# Mutating an antibody Fv against an Ignicoccus HEPN domain protein

The target was a HEPN domain-containing protein from Ignicoccus.

Target sequence: MDAWRKTAEEYLWMADILSTMGRYSGALLLLCHAYDVCMKWRNGDQDKTPFKYVPKECPTLIFPSGDETPEDLVTLDHVIEMSAKVKKCLGLQ

Starting Fv, numbered sequentially along each chain: VH: QVQLQQPGSELVRPGASVKLSCKASGYISRIFSIHWVKQRPGQGLEWIGNIDPSDGDTNYNEKFKRKATLTVDTSSNTAYMELSSLTSEDSAVYFCTVGTGNYWGQGTSVTVSS VL: DVVMTQTPLSLPVSLGDQASISCRSSQSYTGLLGLPVLHWYLQKPGQSPKLLIYKATDRASGVPDRFSGSGSGTDFTLKISRVEAEDLGVYFCSQYYDSRATFGGGTKLEIK

Here is the predicted structure of the unmutated complex.
Amino acid sequence: MDAWRKTAEEYLWMADILSTMGRYSGALLLLCHAYDVCMKWRNGDQDKTPFKYVPKECPTLIFPSGDETPEDLVTLDHVIEMSAKVKKCLGLQ
Amino acid sequence: QVQLQQPGSELVRPGASVKLSCKASGYISRIFSIHWVKQRPGQGLEWIGNIDPSDGDTNYNEKFKRKATLTVDTSSNTAYMELSSLTSEDSAVYFCTVGTGNYWGQGTSVTVSS
Amino acid sequence: DVVMTQTPLSLPVSLGDQASISCRSSQSYTGLLGLPVLHWYLQKPGQSPKLLIYKATDRASGVPDRFSGSGSGTDFTLKISRVEAEDLGVYFCSQYYDSRATFGGGTKLEIK
């Protein structure tokens, strides 16, 4: 098993734990990284620049917006939608 | 807030195709999939499929796989569904919806008539 | 694919009665972020569905507290504690899972 695929799976598993604890911003951060690593695995791309293959919301939602933090901005809906992308990339649907 | 704008009605002939639009006004996160739903008069809701606006990837209900084609134009913030080889069974209201169903368009009534 | 079974198909009531509508999902998720999201909608003639209850239990903005949702796993219930005339229409449940949506067959709430 390629280490890139395994790394994406480990991030997905960590995001699952955070999601069950209600920590959606941390879950989304891990899911964005999981997706990026998974897409690099699928494309045979070993470029380690973060977030090459992610929706633009990923780099946006992990930073504060005015007085609001990612905990204020990220919802369960974001986690659900991004987890579906990761699982599809990994073939785990 | 997000609003999904759909044309009110389309009258089309059997055997033809129709392309329905769903335009988002306001901000729509590209994380959120766009779904299409069919409702025949007096009947329930049928999920047709969805499209991921970030890469154009689609998922279809198998029943609609040969009937519907989903596309998105991100520059105009508009999703499209093309229905082909129309029959009277395709006469219905077609809704678009975003994400887990928090925002719905008002629906387009398609009438297939000779 | 997930199948949503909604009962009853028709629910005649008198105003002021309690109403209860059930949805059952053919699939209960366990594991890797397969958190199904079950919603309840009210649809009136000629309108799109309107969200009533999101995530099985959370009332949408502006929805009166006489509406309550409960359940988990595969079995979900919508209750209306005192039916009013504005509550009449067709109720749908939906389940969102892995970017796919599935709908119950609907329950028509109508006056006896």
């Amino acid at each position: 098993m390629d280490a890139w695929r395994k790394t994406a799976e480990e991030y997905l598993w960590m995001a699952d734990i955070l999601s069950t604890m209600g920590r959606y911003s941390g879950a989304l951060l891990l899911l964005c990284h999981a997706y990026d690593v998974c897409m690099k695995w699928r494309n045979g791309d070993q470029d380690k620049t973060p977030f090459k293959y992610v929706p633009k919301e990923c780099p946006t939602l992990i930073f504060p917006s005015g007085d609001e933090t990612p905990e204020d901005l990220v919802t369960l809906d974001h986690v659900i939608e991004m987890s579906a992308k990761v699982k599809k990339c990994l073939g785990l649907q | 807030q997000v609003q999904l704008q759909q044309p009110g009605s389309e009258l089309v002939r059997p055997g033809a195709s129709v392309k329905l639009s769903c335009k988002a006004s306001g901000y729509i996160s590209r994380i959120f999939s766009i779904h299409w739903v069919k409702q025949r008069p007096g009947q329930g809701l049928e999920w047709i499929g969805n499209i991921d606006p970030s890469d154009g990837d689609t998922n279809y209900n198998e029943k609609f796989k040969r009937k519907a084609t989903l596309t998105v134009d991100t520059s105009s913030n508009t999703a499209y569904m093309e229905l082909s080889s129309l029959t009277s069974e395709d006469s219905a209201v077609y809704f678009c919806t975003v994400g887990t169903g928090n925002y719905w368009g008002q629906g387009t009534s398609v009438t297939v008539s000779s | 694919d997930v199948v949503m079974t909604q009962t009853p198909l028709s629910l005649p009531v008198s105003l002021g009665d309690q109403a209860s509508i059930s949805c059952r999902s053919s699939q209960s998720y366990t594991g890797l972020l397969g958190l199904p999201v079950l919603h309840w909608y009210l649809q009136k003639p000629g309108q799109s569905p309107k969200l009533l209850i999101y995530k099985a239990t959370d009332r949408a903005s502006g929805v009166p507290d006489r509406f309550s949702g409960s359940g988990s796993g595969t079995d979900f219930t919508l209750k209306i504690s005192r039916v009013e005339a504005e509550d009449l229409g067709v109720y749908f449940c939906s389940q969102y899972y892995d970017s796919r949506a599935t709908f119950g067959g609907g329950t028509k709430l109508e006056i006896k």

All structures and changes in binding described here were computed predictions, not measurements.

## Step 1. Heavy-chain Phe32→Lys

Heavy-chain Phe32, in CDR-H1, rested against Asp77, His78 and Glu81 on a target helix. The mutation Phe32→Lys exchanged its aromatic ring for a flexible, positively charged side chain.

The predicted interface was far less stable than that of the starting design, which remained the baseline. The variant could not be placed reliably on the target, so its contacts were unknown. Although lysine might have seemed a natural partner for the acidic residues, the result suggested that this site valued the ring's broad surface above a complementary charge.

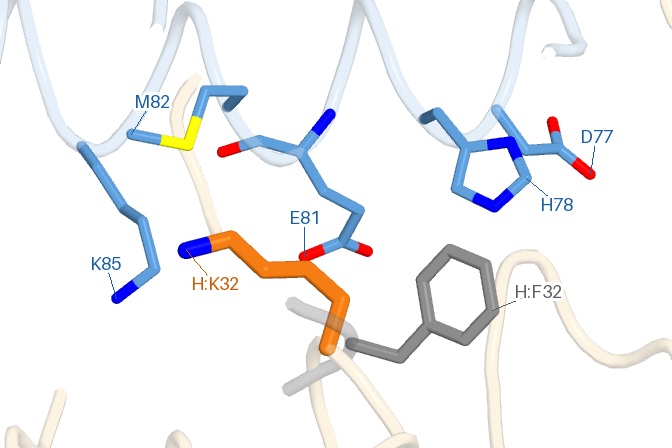
Heavy-chain Phe32→Lys laid onto the earlier design's pose, with the old side chain in gray, the new one in orange, and target Asp77, His78, Glu81, Met82 and Lys85 in blue. Each close-up shows one of several predicted models, with close polar atoms joined by dashes; the description keeps to bonds found in a majority of the models.

## Step 2. Heavy-chain Asp57→Tyr

In CDR-H2, heavy-chain Asp57 formed a salt bridge with target Lys88. It was replaced by the larger, neutral tyrosine.

The Fv bearing Asp57→Tyr was predicted to hold the target far more weakly than the baseline and was set aside. No dependable bound structure emerged. Losing the charge that paired with target Lys88 was the simplest explanation, though the added bulk may also have interfered.

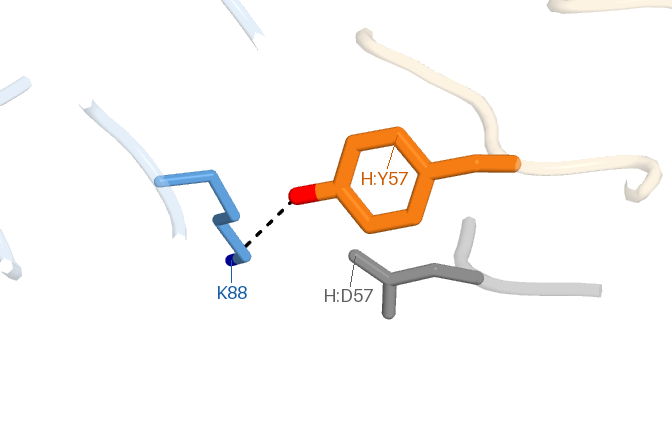
Heavy-chain Asp57→Tyr beside target Lys88.

## Step 3. Heavy-chain Phe32→Tyr

Heavy-chain Phe32→Tyr kept the ring that lay against target Asp77, His78 and Glu81 and added a hydroxyl at its tip.

Swapping in tyrosine left the Fv a weaker binder in the prediction, and phenylalanine stayed. The new ring still touched target Asp77 and His78 but no longer Glu81. Elsewhere, heavy-chain Thr100 settled against target Asp77, and light-chain Lys55 gained a hydrogen bond to target Tyr24. These additions did not compensate, perhaps because accommodating the hydroxyl disturbed the ring's fit along the helix.

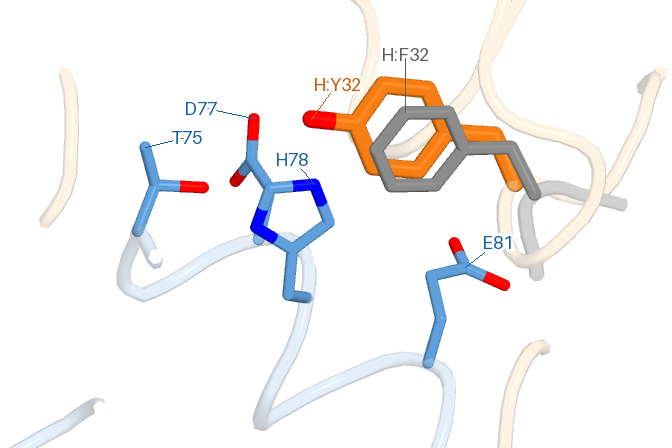
Heavy-chain Phe32→Tyr with target Thr75, Asp77, His78 and Glu81.

## Step 4. Heavy-chain Tyr27→Leu

Heavy-chain Tyr27, in CDR-H1, made a hydrogen bond to Glu57 in a target loop. This step substituted the aliphatic leucine.

The Tyr27→Leu variant was one to drop, with far worse predicted binding. Its position on the target was uncertain. A leucine side chain cannot form hydrogen bonds, so the mutation plausibly removed a tether to target Glu57, along with any support the ring gave to CDR-H1.

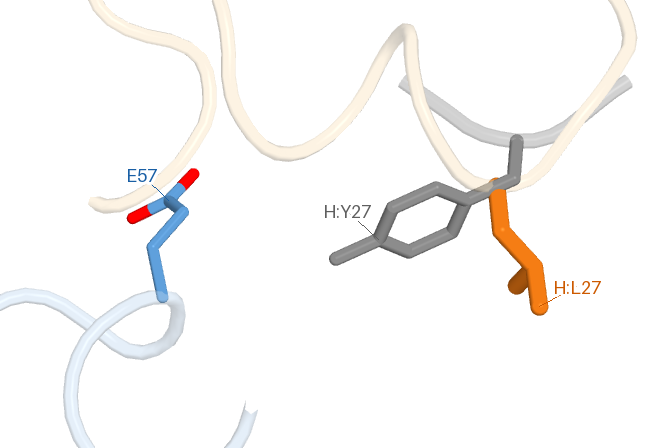
Heavy-chain Tyr27→Leu near target Glu57.

## Step 5. Light-chain Tyr96→His

Light-chain Tyr96, in CDR-L3, had no persistent contact with the target. It was mutated to histidine, a smaller and more polar aromatic residue.

The Tyr96→His mutant was expected to bind far less avidly than the baseline and was discarded. It yielded no trustworthy complex, and the baseline's contacts did not explain the loss. The tyrosine may have helped to shape the surrounding loops.

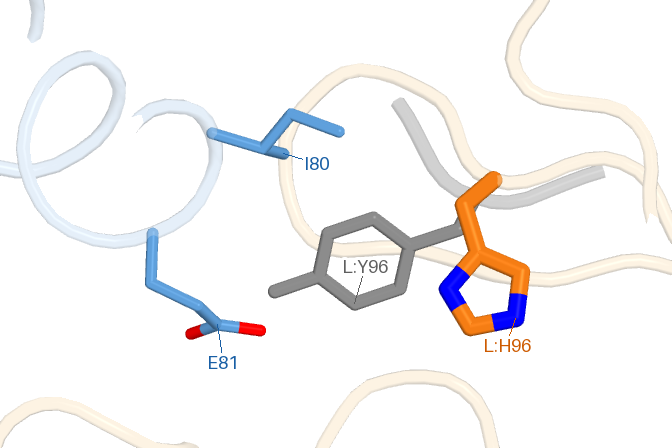
Light-chain Tyr96→His with target Ile80 and Glu81.

## Step 6. Light-chain Asp98→Gln

Further along CDR-L3, light-chain Asp98 formed a salt bridge with target Lys87. Asp98→Gln preserved polarity while lengthening the side chain and removing its charge.

The modelled interface was less stable after this mutation, so aspartate was retained. The new contacts could not be established with confidence. As at heavy-chain Asp57, a neutral residue appeared to be a poor substitute for a carboxylate facing a target lysine.

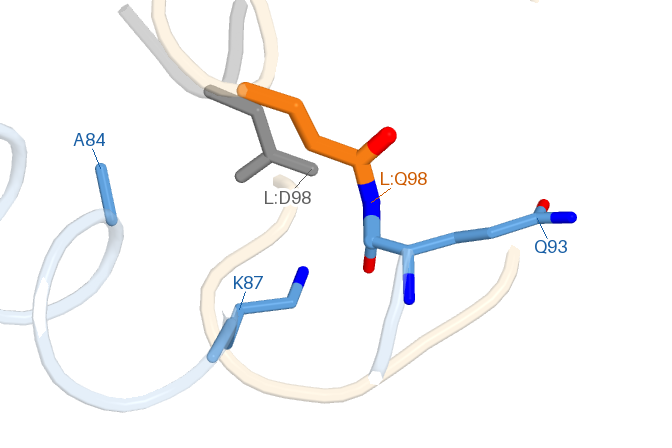
Light-chain Asp98→Gln with target Ala84, Lys87 and Gln93.

## Step 7. Heavy-chain Ser54→Lys

Heavy-chain Ser54, in CDR-H2, was hydrogen-bonded to target Lys85. The mutation put a long, basic lysine in its place.

The Fv carrying Ser54→Lys was predicted to adhere about as well as the baseline, which was left unchanged. The lysine lay against target Pro55 and Glu57 and formed a salt bridge with the latter. Heavy-chain Asp55 gained a salt bridge to target Lys85, and heavy-chain Arg30 no longer sat near the like-charged target Lys56.

In exchange, heavy-chain Tyr27 lost its hydrogen bond to target Glu57, heavy-chain Ser29 lost contact with the same residue, and heavy-chain Asp52 approached the similarly acidic target Glu81. The gains and losses seemed to cancel.

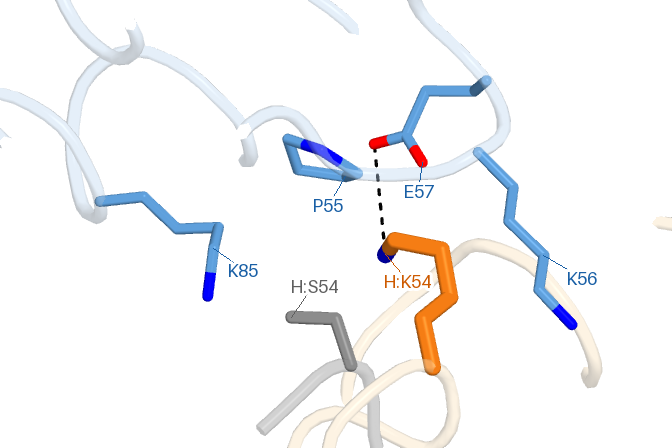
Heavy-chain Ser54→Lys among target Pro55, Lys56, Glu57 and Lys85.

## Step 8. Light-chain Leu32→Gly

Light-chain Leu32, in CDR-L1, leaned on target Trp13 and shared a backbone hydrogen bond with target Lys87. Leu32→Gly removed its side chain entirely.

Introducing glycine made the Fv a far weaker predicted binder, and the mutation was rejected. No bound arrangement could be assigned reliably. Glycine probably sacrificed the hydrophobic contact with tryptophan, and its flexibility may have loosened the backbone that made the hydrogen bond.

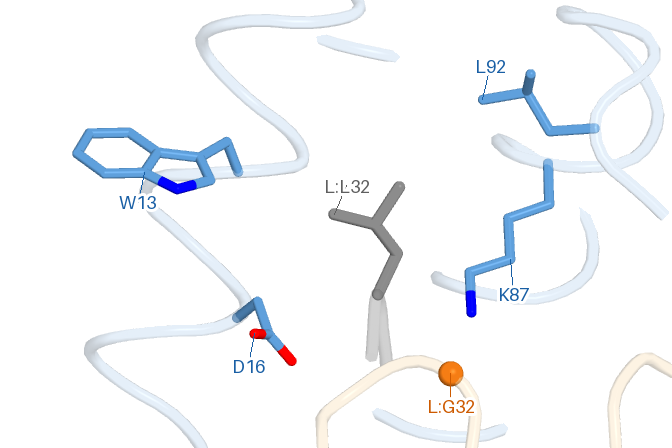
Light-chain Leu32→Gly with target Trp13, Asp16, Lys87 and Leu92.

## Step 9. Heavy-chain Arg30→His

Heavy-chain Arg30, in CDR-H1, touched target Glu57 and made a backbone hydrogen bond with it, while its positive charge lay near target Lys56. It was changed to histidine.

The Arg30→His variant was one to keep: it was predicted to bind better and became the baseline. Histidine preserved the interactions with target Glu57 and also rested against Lys56. Heavy-chain Asp52 gained close contact with target Lys85, whereas heavy-chain Ile31 lost contact with target Glu81. Being shorter and mostly uncharged at neutral pH, histidine probably relieved repulsion without releasing the target loop.

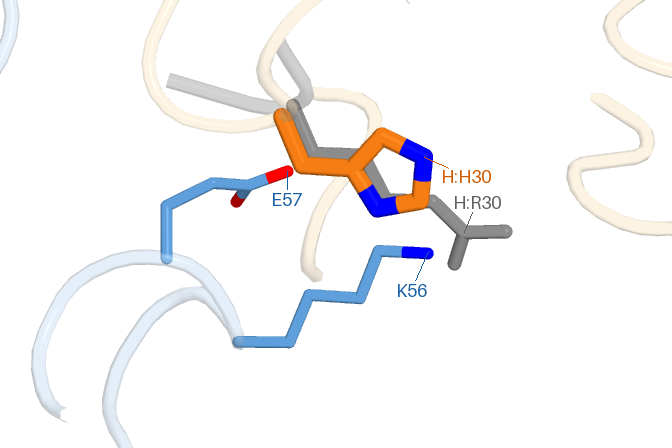
Heavy-chain Arg30→His beside target Lys56 and Glu57.

## Step 10. Heavy-chain Ser54→Asp

In the new baseline, heavy-chain Ser54 lay against target Pro55. Ser54→Asp placed a short, negatively charged side chain there.

The computed interface was about as stable as before, and serine was kept. Aspartate maintained the contact with target Pro55 and added a salt bridge to target Lys85, but heavy-chain Asp52 ceased to pack against that lysine. The neighboring carboxylates may have been sharing a partner for little net benefit.

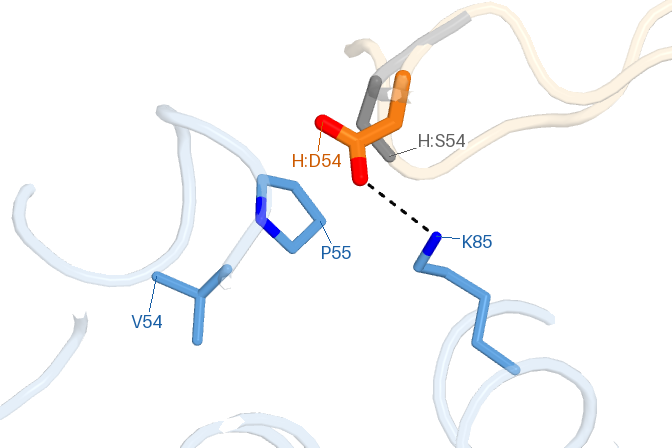
Heavy-chain Ser54→Asp with target Val54, Pro55 and Lys85.

## Step 11. Heavy-chain Gly101→Leu

Heavy-chain Gly101, in CDR-H3, made no lasting contact with the target. This mutation gave it a branched hydrophobic side chain.

The Fv bearing Gly101→Leu was predicted to grip the target better than the baseline and replaced it. The leucine had no consistent target contact either. Elsewhere, heavy-chain Ile31 gained contact with target Glu81 and Met82, and light-chain Leu33 with target Ala15, while heavy-chain Asp52 lost its packing against target Lys85. The benefit was presumably indirect, perhaps from a stiffer CDR-H3 or better packing within the Fv.

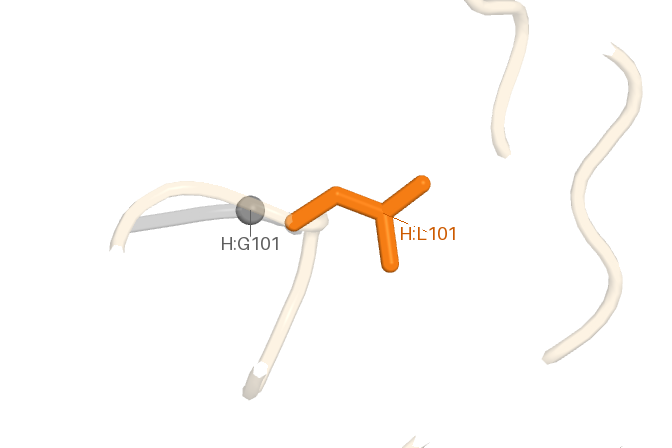
Heavy-chain Gly101→Leu, with no target residue near enough to be shown.

## Step 12. Light-chain Ser99→Tyr

Light-chain Ser99, in CDR-L3, only grazed target Ala84. Ser99→Tyr retained a hydroxyl but carried it on a large aromatic ring.

Substituting tyrosine produced a stronger predicted binder, which was carried forward as the baseline. The new side chain lay across target Ala84, Lys85 and Lys88. Alanine's small size and the hydrocarbon stems of the lysines plausibly offered a shallow nonpolar surface that serine had been too short to cover.

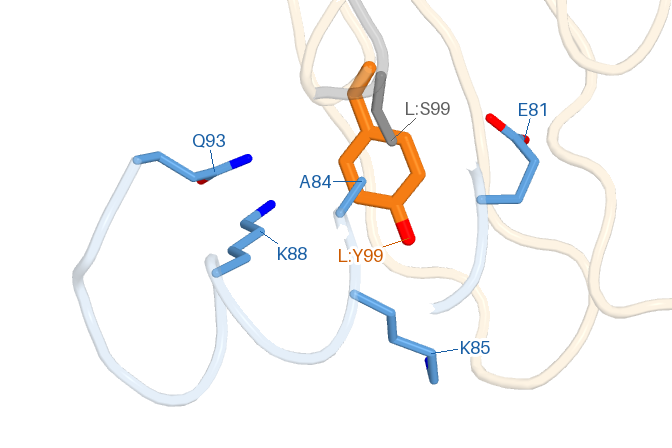
Light-chain Ser99→Tyr with target Glu81, Ala84, Lys85, Lys88 and Gln93.

## Step 13. Heavy-chain Ser33→Asp

Heavy-chain Ser33, in CDR-H1, engaged target Glu81 through both backbone and side-chain hydrogen bonds. It was mutated to aspartate.

The Ser33→Asp variant was dropped, as it was computed to bind far worse. The backbone hydrogen bond survived, but the side-chain bond gave way to a close approach of negative charges. The aspartate formed a salt bridge with target Lys85, and heavy-chain Ile31 gained a backbone hydrogen bond to that lysine. However, heavy-chain Ser54 and Asp55 lost their bonds to it, and light-chain Leu33 lost contact with target Leu12.

The new salt bridge thus seemed merely to displace existing interactions, leaving the likely repulsion from target Glu81 uncompensated.

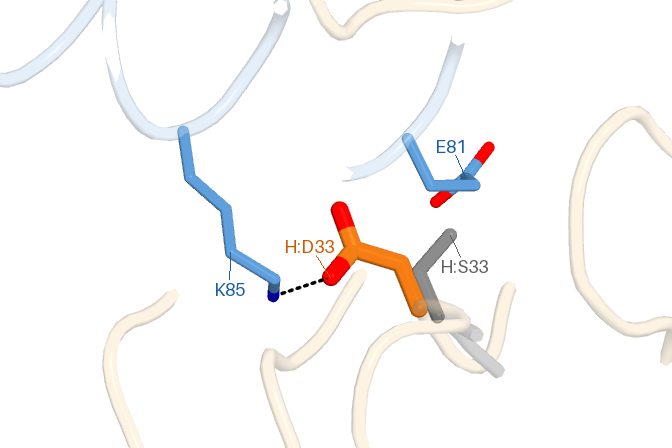
Heavy-chain Ser33→Asp with target Glu81 and Lys85.

## Step 14. Heavy-chain Phe32→His

Heavy-chain Phe32 still rested on target Asp77, His78 and Glu81. Phe32→His offered them a smaller ring capable of hydrogen bonding.

This mutant was expected to bind far less avidly than the baseline and was not adopted. Its placement on the target remained unresolved. Taken with lysine and tyrosine, histidine suggested that the site preferred phenylalanine's particular size and nonpolar face, despite the polar residues around it.

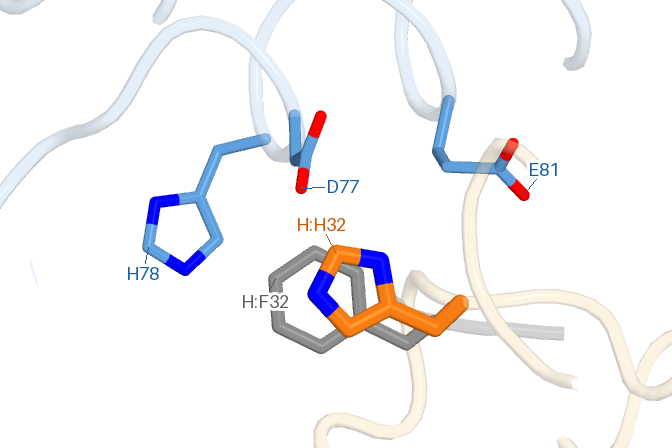
Heavy-chain Phe32→His with target Asp77, His78 and Glu81.

## Step 15. Heavy-chain Ser54→Asp

Heavy-chain Ser54→Asp was tried again, on a baseline that had since acquired heavy-chain Leu101 and light-chain Tyr99. Here the serine touched target Pro55 and was hydrogen-bonded to target Lys85.

The interface after the mutation was predicted to be more stable, and aspartate was kept. It lay against target Pro55 and Lys85 and formed a salt bridge with the lysine. Heavy-chain Ile31 also reached target Leu28, and heavy-chain Thr100 gained packing and a hydrogen bond with target Asp77.

The same salt bridge had brought no clear gain in step 10, so it was unlikely to be the whole explanation. The intervening mutations may have let the aspartate fit more favorably, although their separate roles in this were not tested.

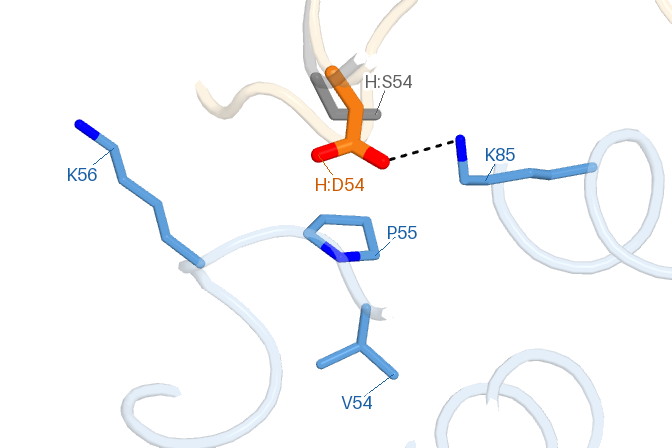
Heavy-chain Ser54→Asp with target Val54, Pro55, Lys56 and Lys85.

## The resulting design

The best design combined heavy-chain Arg30→His, Ser54→Asp and Gly101→Leu with light-chain Ser99→Tyr. It was predicted to bind far better than the starting Fv, and its interface was modelled with confidence.

Final sequence: VH: QVQLQQPGSELVRPGASVKLSCKASGYISHIFSIHWVKQRPGQGLEWIGNIDPDDGDTNYNEKFKRKATLTVDTSSNTAYMELSSLTSEDSAVYFCTVGTLNYWGQGTSVTVSS VL: DVVMTQTPLSLPVSLGDQASISCRSSQSYTGLLGLPVLHWYLQKPGQSPKLLIYKATDRASGVPDRFSGSGSGTDFTLKISRVEAEDLGVYFCSQYYDYRATFGGGTKLEIK

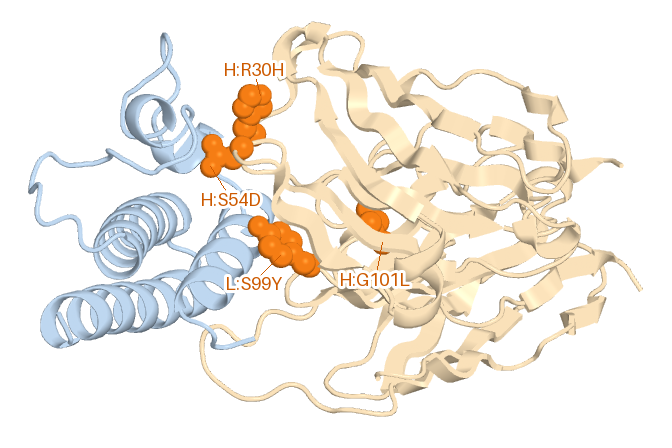
The whole final complex, with the target in pale blue, the Fv in pale orange, and the side chains that differ from the start as orange spheres.

## What the predictions favored

The modelled interface centered on the target helix running through Asp77 to Lys88. Its acidic part favored phenylalanine at heavy-chain position 32 and a neutral hydrogen-bond donor, serine, at heavy-chain position 33. Heavy-chain Thr100 and Asn102 supplied hydrogen bonds to target Asp77, though neither was varied.

The basic part of the helix favored carboxylates: heavy-chain Asp52, Asp54 and Asp55 around target Lys85, heavy-chain Asp57 at target Lys88, and light-chain Asp98 at target Lys87. The advantage of heavy-chain Asp54 depended on the rest of the design. An aromatic residue, light-chain Tyr99, suited the surface at target Ala84 and Lys85.

On the flanks, the predictions favored hydrogen-bonding heavy-chain Tyr27 and largely neutral heavy-chain His30 at the target's Lys56–Glu57 loop, and hydrophobic light-chain Leu32 against target Trp13. They also favored heavy-chain Leu101 and light-chain Tyr96, neither of which steadily touched the target when tested, although the tyrosine met target Ile80 and Glu81 in the final complex.

The changes to avoid, by these predictions, were making heavy-chain position 32 more polar, placing an acid at heavy-chain position 33, neutralizing the partners of target Lys87 and Lys88, and shrinking heavy-chain Tyr27, light-chain Leu32 or light-chain Tyr96.